Interviewer: The target is a TIGR03067 domain-containing protein from a Candidatus Rokubacteria bacterium.

Target sequence: MSGARGLMLSSALLLFSCASLHSPVAIPNTQTLAGAWHGRVSGFAGHAMAVMTIADTGAYSGTMFLDAGDKPFQGAIVVVDSGRVRYQGTLGNGIVRLEQRGGTQVLRFVQDGGGGGASFSRPP

Starting nanobody, numbered sequentially: QVQLQESGGGSVQPGGSLTLSCAASGYTGRIILMGWFRQAPGKENEGVAAIYVSDGDSTYADSVKGRFTISRDNAKDTVYLRMNSLKPEDTAIYYCASIVYDPKGRKFTRYWGQGTQVTVSS

Modelled complex:
């Protein structure tokens, strides 16, 4: 009962966390991003579903589903200074953010100048 | 070897309906998403609809929104495209496609079906 109440009183944290469900998560290195991701790429014929693999080095490659035919994408995630994380490649260039959304982490590509980007999560 | 078995194509009058199905088999790893592409004579291949197998999140080309519905069988590995209010411009070969993740190789691979003809003519 008390443990469940502790989790229920984490409702006050959930209320605070709901206001910050998109809380930033540090990216200490590109290795922490390695592996499989799936999500959506914005600005490509609306929102194209996509899958992506990130290597330990930060190199990424993937493919979009719908509207692109056999149009793969690729690029690199790099740490540029003071821990700022960026992406570059065939999807464009911009900022990489990792955000906590409830029980999952969402990797965001935010394109320089606006108007595009991507959001990815780990496959279940 | 991965196989995508399409069925349900055929001929129909404008305003009619067809349902396509695609059953996946022979894969290693996990199917992540499945969907439909189409190619009309003299035109480029275009995406029609796609669905994430695990949670049913789906997307559609603008030209088919409100008329086509993609869905998955709860028994898994089969997706359907219900096509209502068909128009002559929907005439095409429809191809099933899937993306499969191999966690051992950390790799996504796309697979294609053989295609099924849909003809809408008055």
């Amino acid at each position: 009962m008390s443990g469940a109440r502790g989790l229920m009183l984490s409702s006050a944290l959930l209320l605070f966390s709901c206001a910050s469900l998109h809380s930033p998560v540090a990216i200490p290195n590109t290795q922490t991003l390695a592996g499989a991701w799936h999500g959506r790429v914005s600005g490509f014929a609306g929102h194209a579903m996509a899958v992506m693999t990130i290597a330990d080095t930060g190199a990424y490659s993937g493919t979009m589903f719908l509207d692109a035919g056999d149009k793969p994408f690729q690029g690199a995630i790099v740490v540029v200074d003071s821990g700022r994380v960026r992406y570059q490649g065939t999807l464009g260039n911009g900022i990489v953010r990792l955000e906590q959304r409830g029980g999952t982490q969402v990797l965001r590509f935010v394109q320089d100048g606006g108007g595009g980007g991507a959001s990815f999560s780990r496959p279940p | 070897q991965v196989q995508l078995q399409e069925s349900g194509g055929g001929s129909v009058q404008p305003g009619g309906s067809l349902t396509l199905s695609c059953a996946a088999s022979g894969y290693t790893g996990r199917i992540i998403l499945m969907g439909w592409f189409r190619q009309a004579p003299g035109k480029e291949n275009e995406g029609v609809a796609a669905i994430y197998v695990s949670d049913g999140d789906s997307t559609y080309a603008d030209s088919v929104k409100g008329r086509f519905t993609i869905s998955r069988d709860n028994a898994k590995d089969t997706v359907y495209l219900r096509m209502n209010s068909l128009k002559p411009e929907d005439t095409a070969i429809y191809y099933c496609a899937s993306i499969v993740y191999d966690p051992k190789g950390r790799k996504f691979t796309r697979y294609w079906g053989q295609g099924t003809q849909v003809t809408v003519s008055s």

Designer: All structures and effects of substitutions here are computed predictions, not measurements.

Interviewer: The first round makes L33Y in the binder's CDR1. What happens?

Designer: It is predicted to be neutral, so leucine stays. Tyrosine rests against target M49 and F65 just as leucine does. Nearby, binder Y52 trades a hydrogen bond to the backbone of target A50 for one to target H38, and binder D55 gains a salt bridge to target R40, with no net benefit.

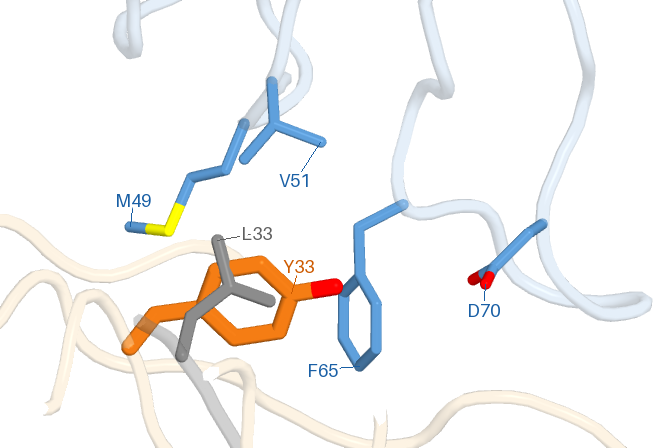
L33Y near target M49 and F65, with the old side chain gray, the new one orange and target residues blue. These views use one predicted model apiece and draw its polar contacts as dashes; some don't hold up in repeat predictions, and the text doesn't count them.

Interviewer: What about I32L in CDR1, S58T in CDR2 and I99L in CDR3?

Designer: Together they rank far worse. Originally, binder I32 grazes target V51 and P123, the binder backbone at S58 hydrogen-bonds to target R40, and binder I99 lies against target V51 and F65. The variant cannot be placed reliably, so I cannot tell which of these conservative changes matters.

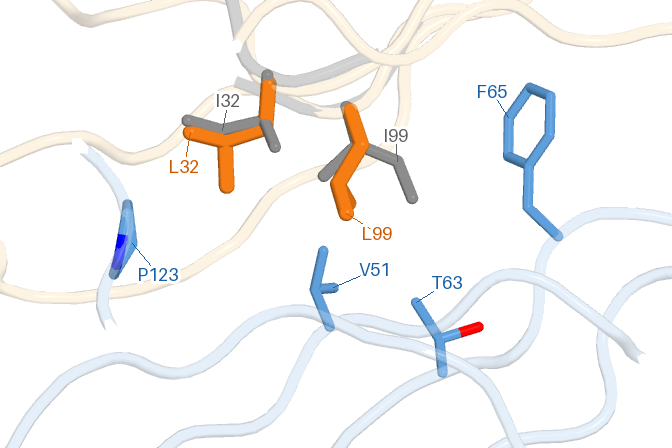
I99L and I32L overlaid on the earlier pose, near target V51, F65 and P123.

Interviewer: Next come D57E in CDR2, with A97G and I99F in CDR3.

Designer: That variant is predicted to bind much more weakly. Binder D57 forms a salt bridge with target R40, while binder A97 has no consistent contact. Glutamate keeps the charge but adds length, and phenylalanine might crowd target V51 and F65. Without a dependable pose, those remain possibilities.

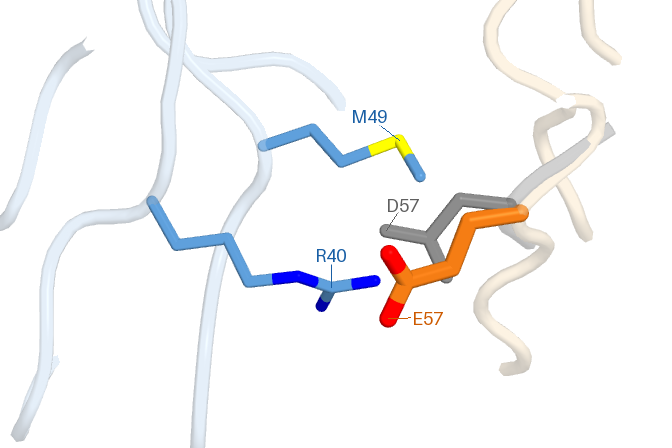
D57E overlaid on the earlier pose, beside target R40 and M49.

Interviewer: And Y52W in CDR2, with F108W and R110G in CDR3?

Designer: The combination is predicted to be very harmful. Binder Y52 touches target H38 and M49, binder F108 covers target A36, V51 and M52, and binder R110 leans on target F65. The tryptophans may be too bulky, and glycine removes a side chain altogether, but the new arrangement is too uncertain to assign blame.

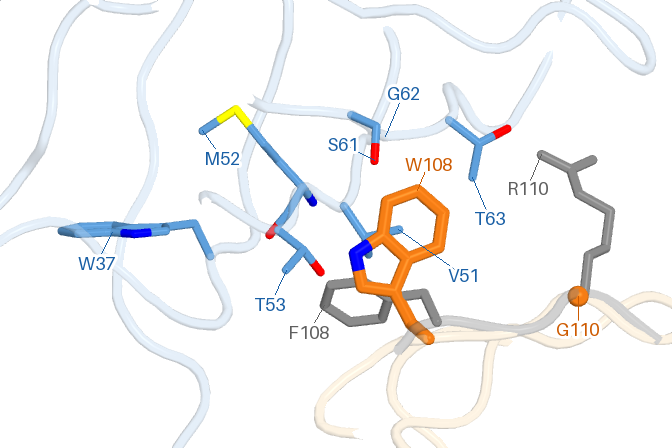
F108W and R110G overlaid on the earlier pose, near target V51, M52 and T63.

Interviewer: How do I51P and S58T in CDR2 fare with I99V?

Designer: They rank worse, and the pose is unresolved. Binder I51 only brushes target M49, but proline could distort the nanobody's backbone. Valine also offers less surface to target V51 and F65. Neither effect is isolated.

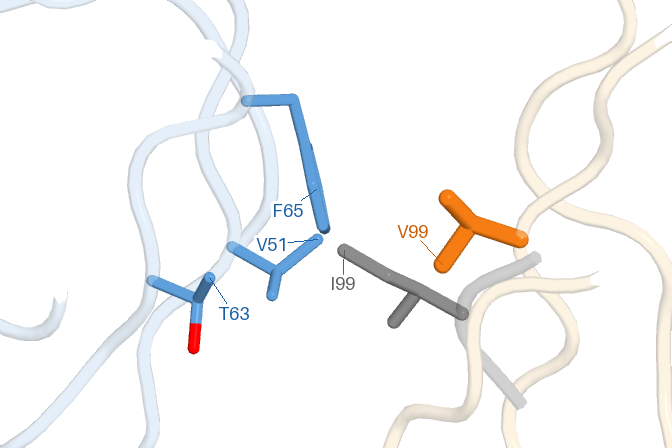
I99V beside target V51, T63 and F65.

Interviewer: What does A97I do alone, at the base of CDR3?

Designer: It is predicted to be deleterious. The alanine has no stable contact with the target and the variant has no trustworthy placement, so contacts do not explain it. Branching close to the backbone may fit poorly here.

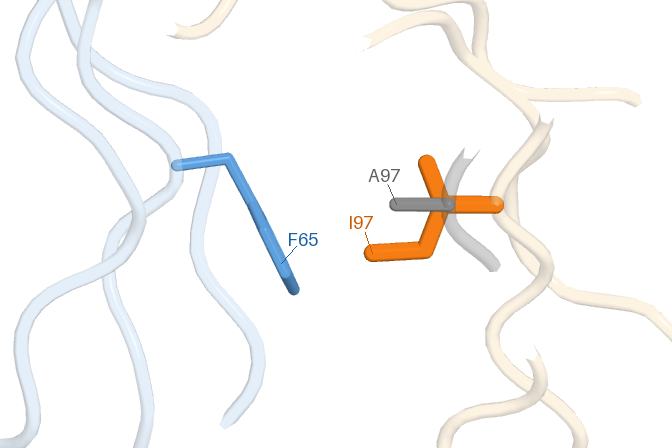
A97I near target F65.

Interviewer: And F108L by itself?

Designer: Predicted binding is much weaker, with no reliable pose. Leucine is still hydrophobic, which suggests that the strand surface formed by target A36, V51 and M52 needs something more, perhaps phenylalanine's broad, flat ring.

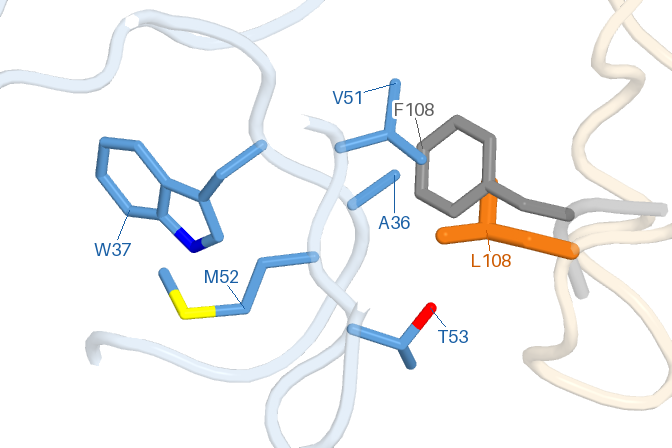
F108L with target A36, V51 and M52.

Interviewer: Back in CDR1, what about I32Y?

Designer: It ranks worse. Isoleucine makes only glancing contact with target V51 and P123. A large ring might disturb the loop, though the model cannot settle where this variant sits.

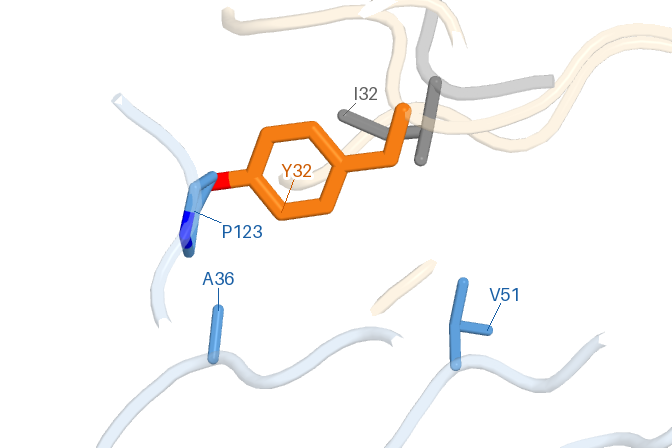
I32Y near target A36, V51 and P123.

Interviewer: The next round combines G35L at the end of CDR1, S58A and F108D.

Designer: This is predicted to be strongly deleterious, and the starting sequence remains the working design. Aspartate would bring a charge to the nonpolar patch under binder F108, a plausible cost. However, binder G35, which has no steady contact, gains bulk, position 58 changes too, and the resulting pose is uncertain.

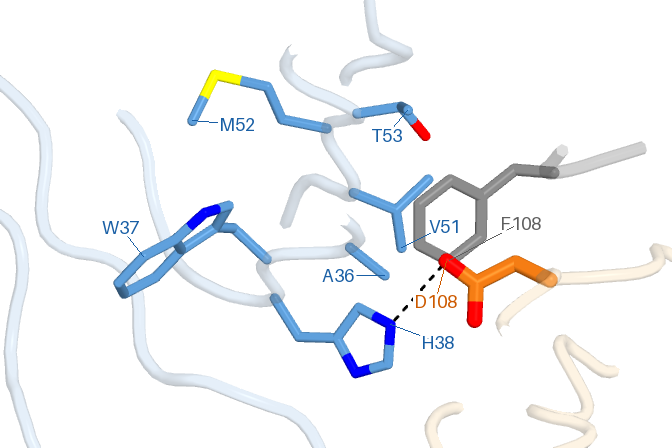
F108D beside target A36, V51 and M52.

Interviewer: What about R30F and L33I in CDR1, together with Y52L?

Designer: This variant is predicted to bind much more tightly and becomes the working design. At binder position 30, a hydrogen bond to the backbone of target P124 gives way to a ring lying against that proline. Binder I33 keeps target M49 and F65 and adds target A50. Binder L52 gives up tyrosine's hydrogen bonds to the target backbone at G39 and A50, and nestles against target G39 and M49.

Elsewhere, binder D55 gains a salt bridge to target R40, and binder T59 shifts from target M49 to H47. A better nonpolar fit may outweigh the lost hydrogen bonds, but no single substitution can take the credit.

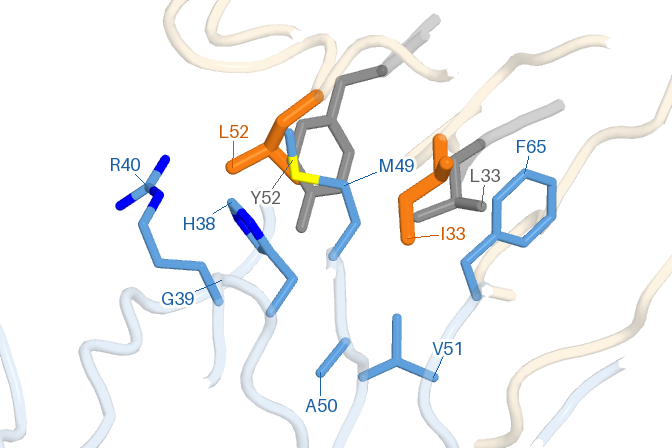
Y52L and L33I among target G39, M49, A50 and F65.

Interviewer: On that background, what does R110H do?

Designer: It is predicted to be harmful. In the working design, binder R110 touches target F65 and forms a salt bridge with target D70. Histidine still contacts and hydrogen-bonds to that aspartate, but loses the salt bridge and the contact with F65. Arginine's reach and charge probably both help.

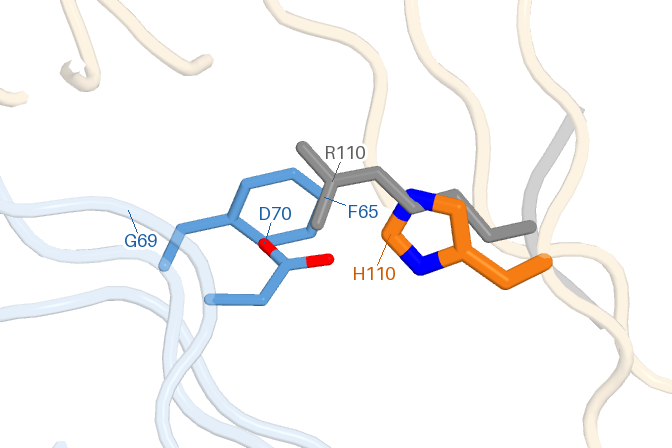
R110H beside target F65 and D70.

Interviewer: And F30W?

Designer: The ranking is about the same, so phenylalanine stays. Either ring rests on target P124, and the larger one finds no additional partner.

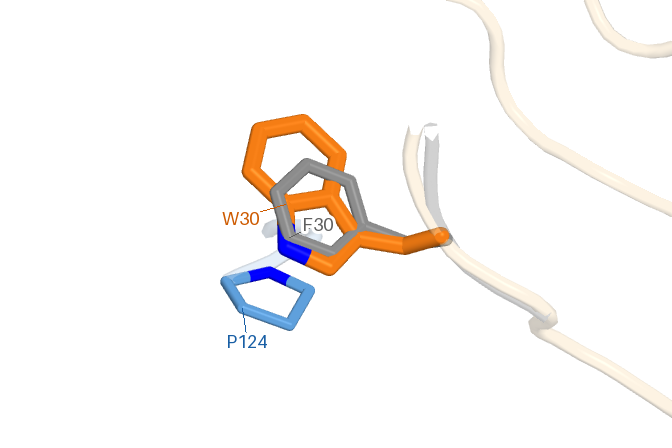
F30W with target P124.

Interviewer: Next, G35Y is combined with S54T and D57Y in CDR2.

Designer: Weaker binding is predicted. Binder Y35 and T54 make fuller contact with target F65 and H38, respectively. Binder Y57, however, only lies against target R40, whereas aspartate had a salt bridge there and a hydrogen bond to target H47. Losing those polar interactions may cost more than the added packing returns, though the effects cannot be separated.

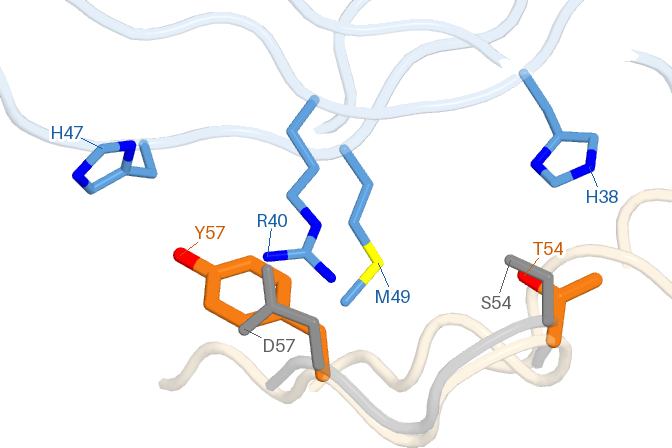
D57Y and S54T near target H38, R40 and H47.

Interviewer: What happens with F108T?

Designer: It ranks far worse. Threonine reaches target V51 but leaves target A36 and M52 behind. As with leucine, a smaller side chain seems unable to cover this patch.

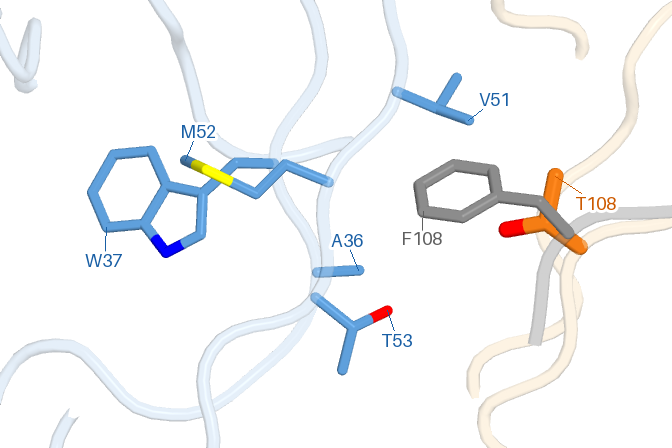
F108T with target A36, V51 and M52.

Interviewer: And A97R?

Designer: It is predicted to be beneficial and joins the working design. On this background the alanine already touches target F65. Arginine keeps that contact and adds a salt bridge to target D70. Its flexible chain probably carries a charge to where isoleucine could offer none, although A97I was made on a different background. A backbone hydrogen bond also appears between binder framework G47 and target D67, but it occurs in several poorer variants too, so it is unlikely to explain the gain.

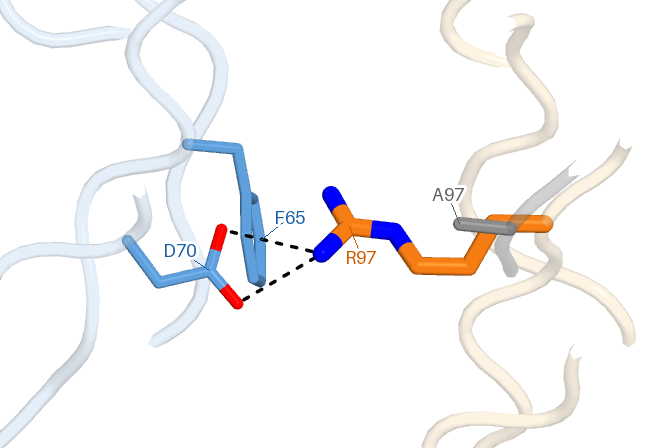
A97R beside target F65 and D70.

Interviewer: Which design is best overall?

Designer: The one carrying R30F, L33I, Y52L and A97R. It ranks far better than the start, and its interface is predicted with confidence.

Its sequence: QVQLQESGGGSVQPGGSLTLSCAASGYTGFIIIMGWFRQAPGKENEGVAAILVSDGDSTYADSVKGRFTISRDNAKDTVYLRMNSLKPEDTAIYYCRSIVYDPKGRKFTRYWGQGTQVTVSS

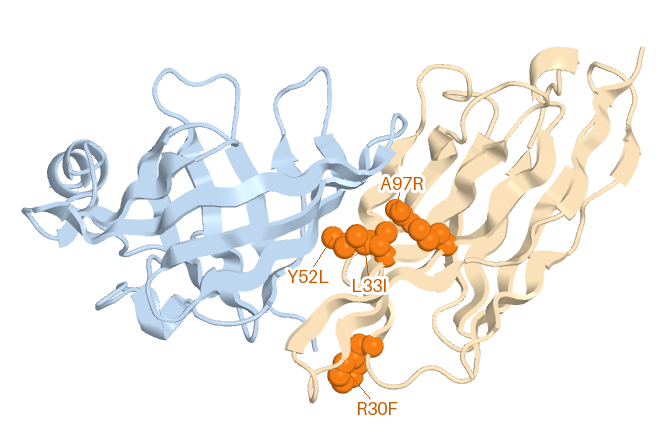
The whole final complex, with the target pale blue, the binder pale orange and side chains that differ from the start as orange spheres.

Interviewer: So what does this target want from a binder?

Designer: The predictions favor close nonpolar coverage of its strands. Binder I33, L52 and I99 together cover target H38, M49 and F65, while binder F108 sits over target A36 and V51, with binder Y101 nearby. At binder position 30, either phenylalanine or tryptophan suits target P124.

Around that core, they favor complementary charges: binder aspartates at 55 and 57 facing target R40, and binder arginines at 97 and 110 facing target D70.

The clearest thing to avoid is a smaller side chain at binder position 108. Histidine at 110 is also disfavored, as are tyrosine at 32 and isoleucine at 97 on the starting background. Changes at binder D57 and I99 appear only in combinations that rank worse, so keeping them is prudent but less firmly supported.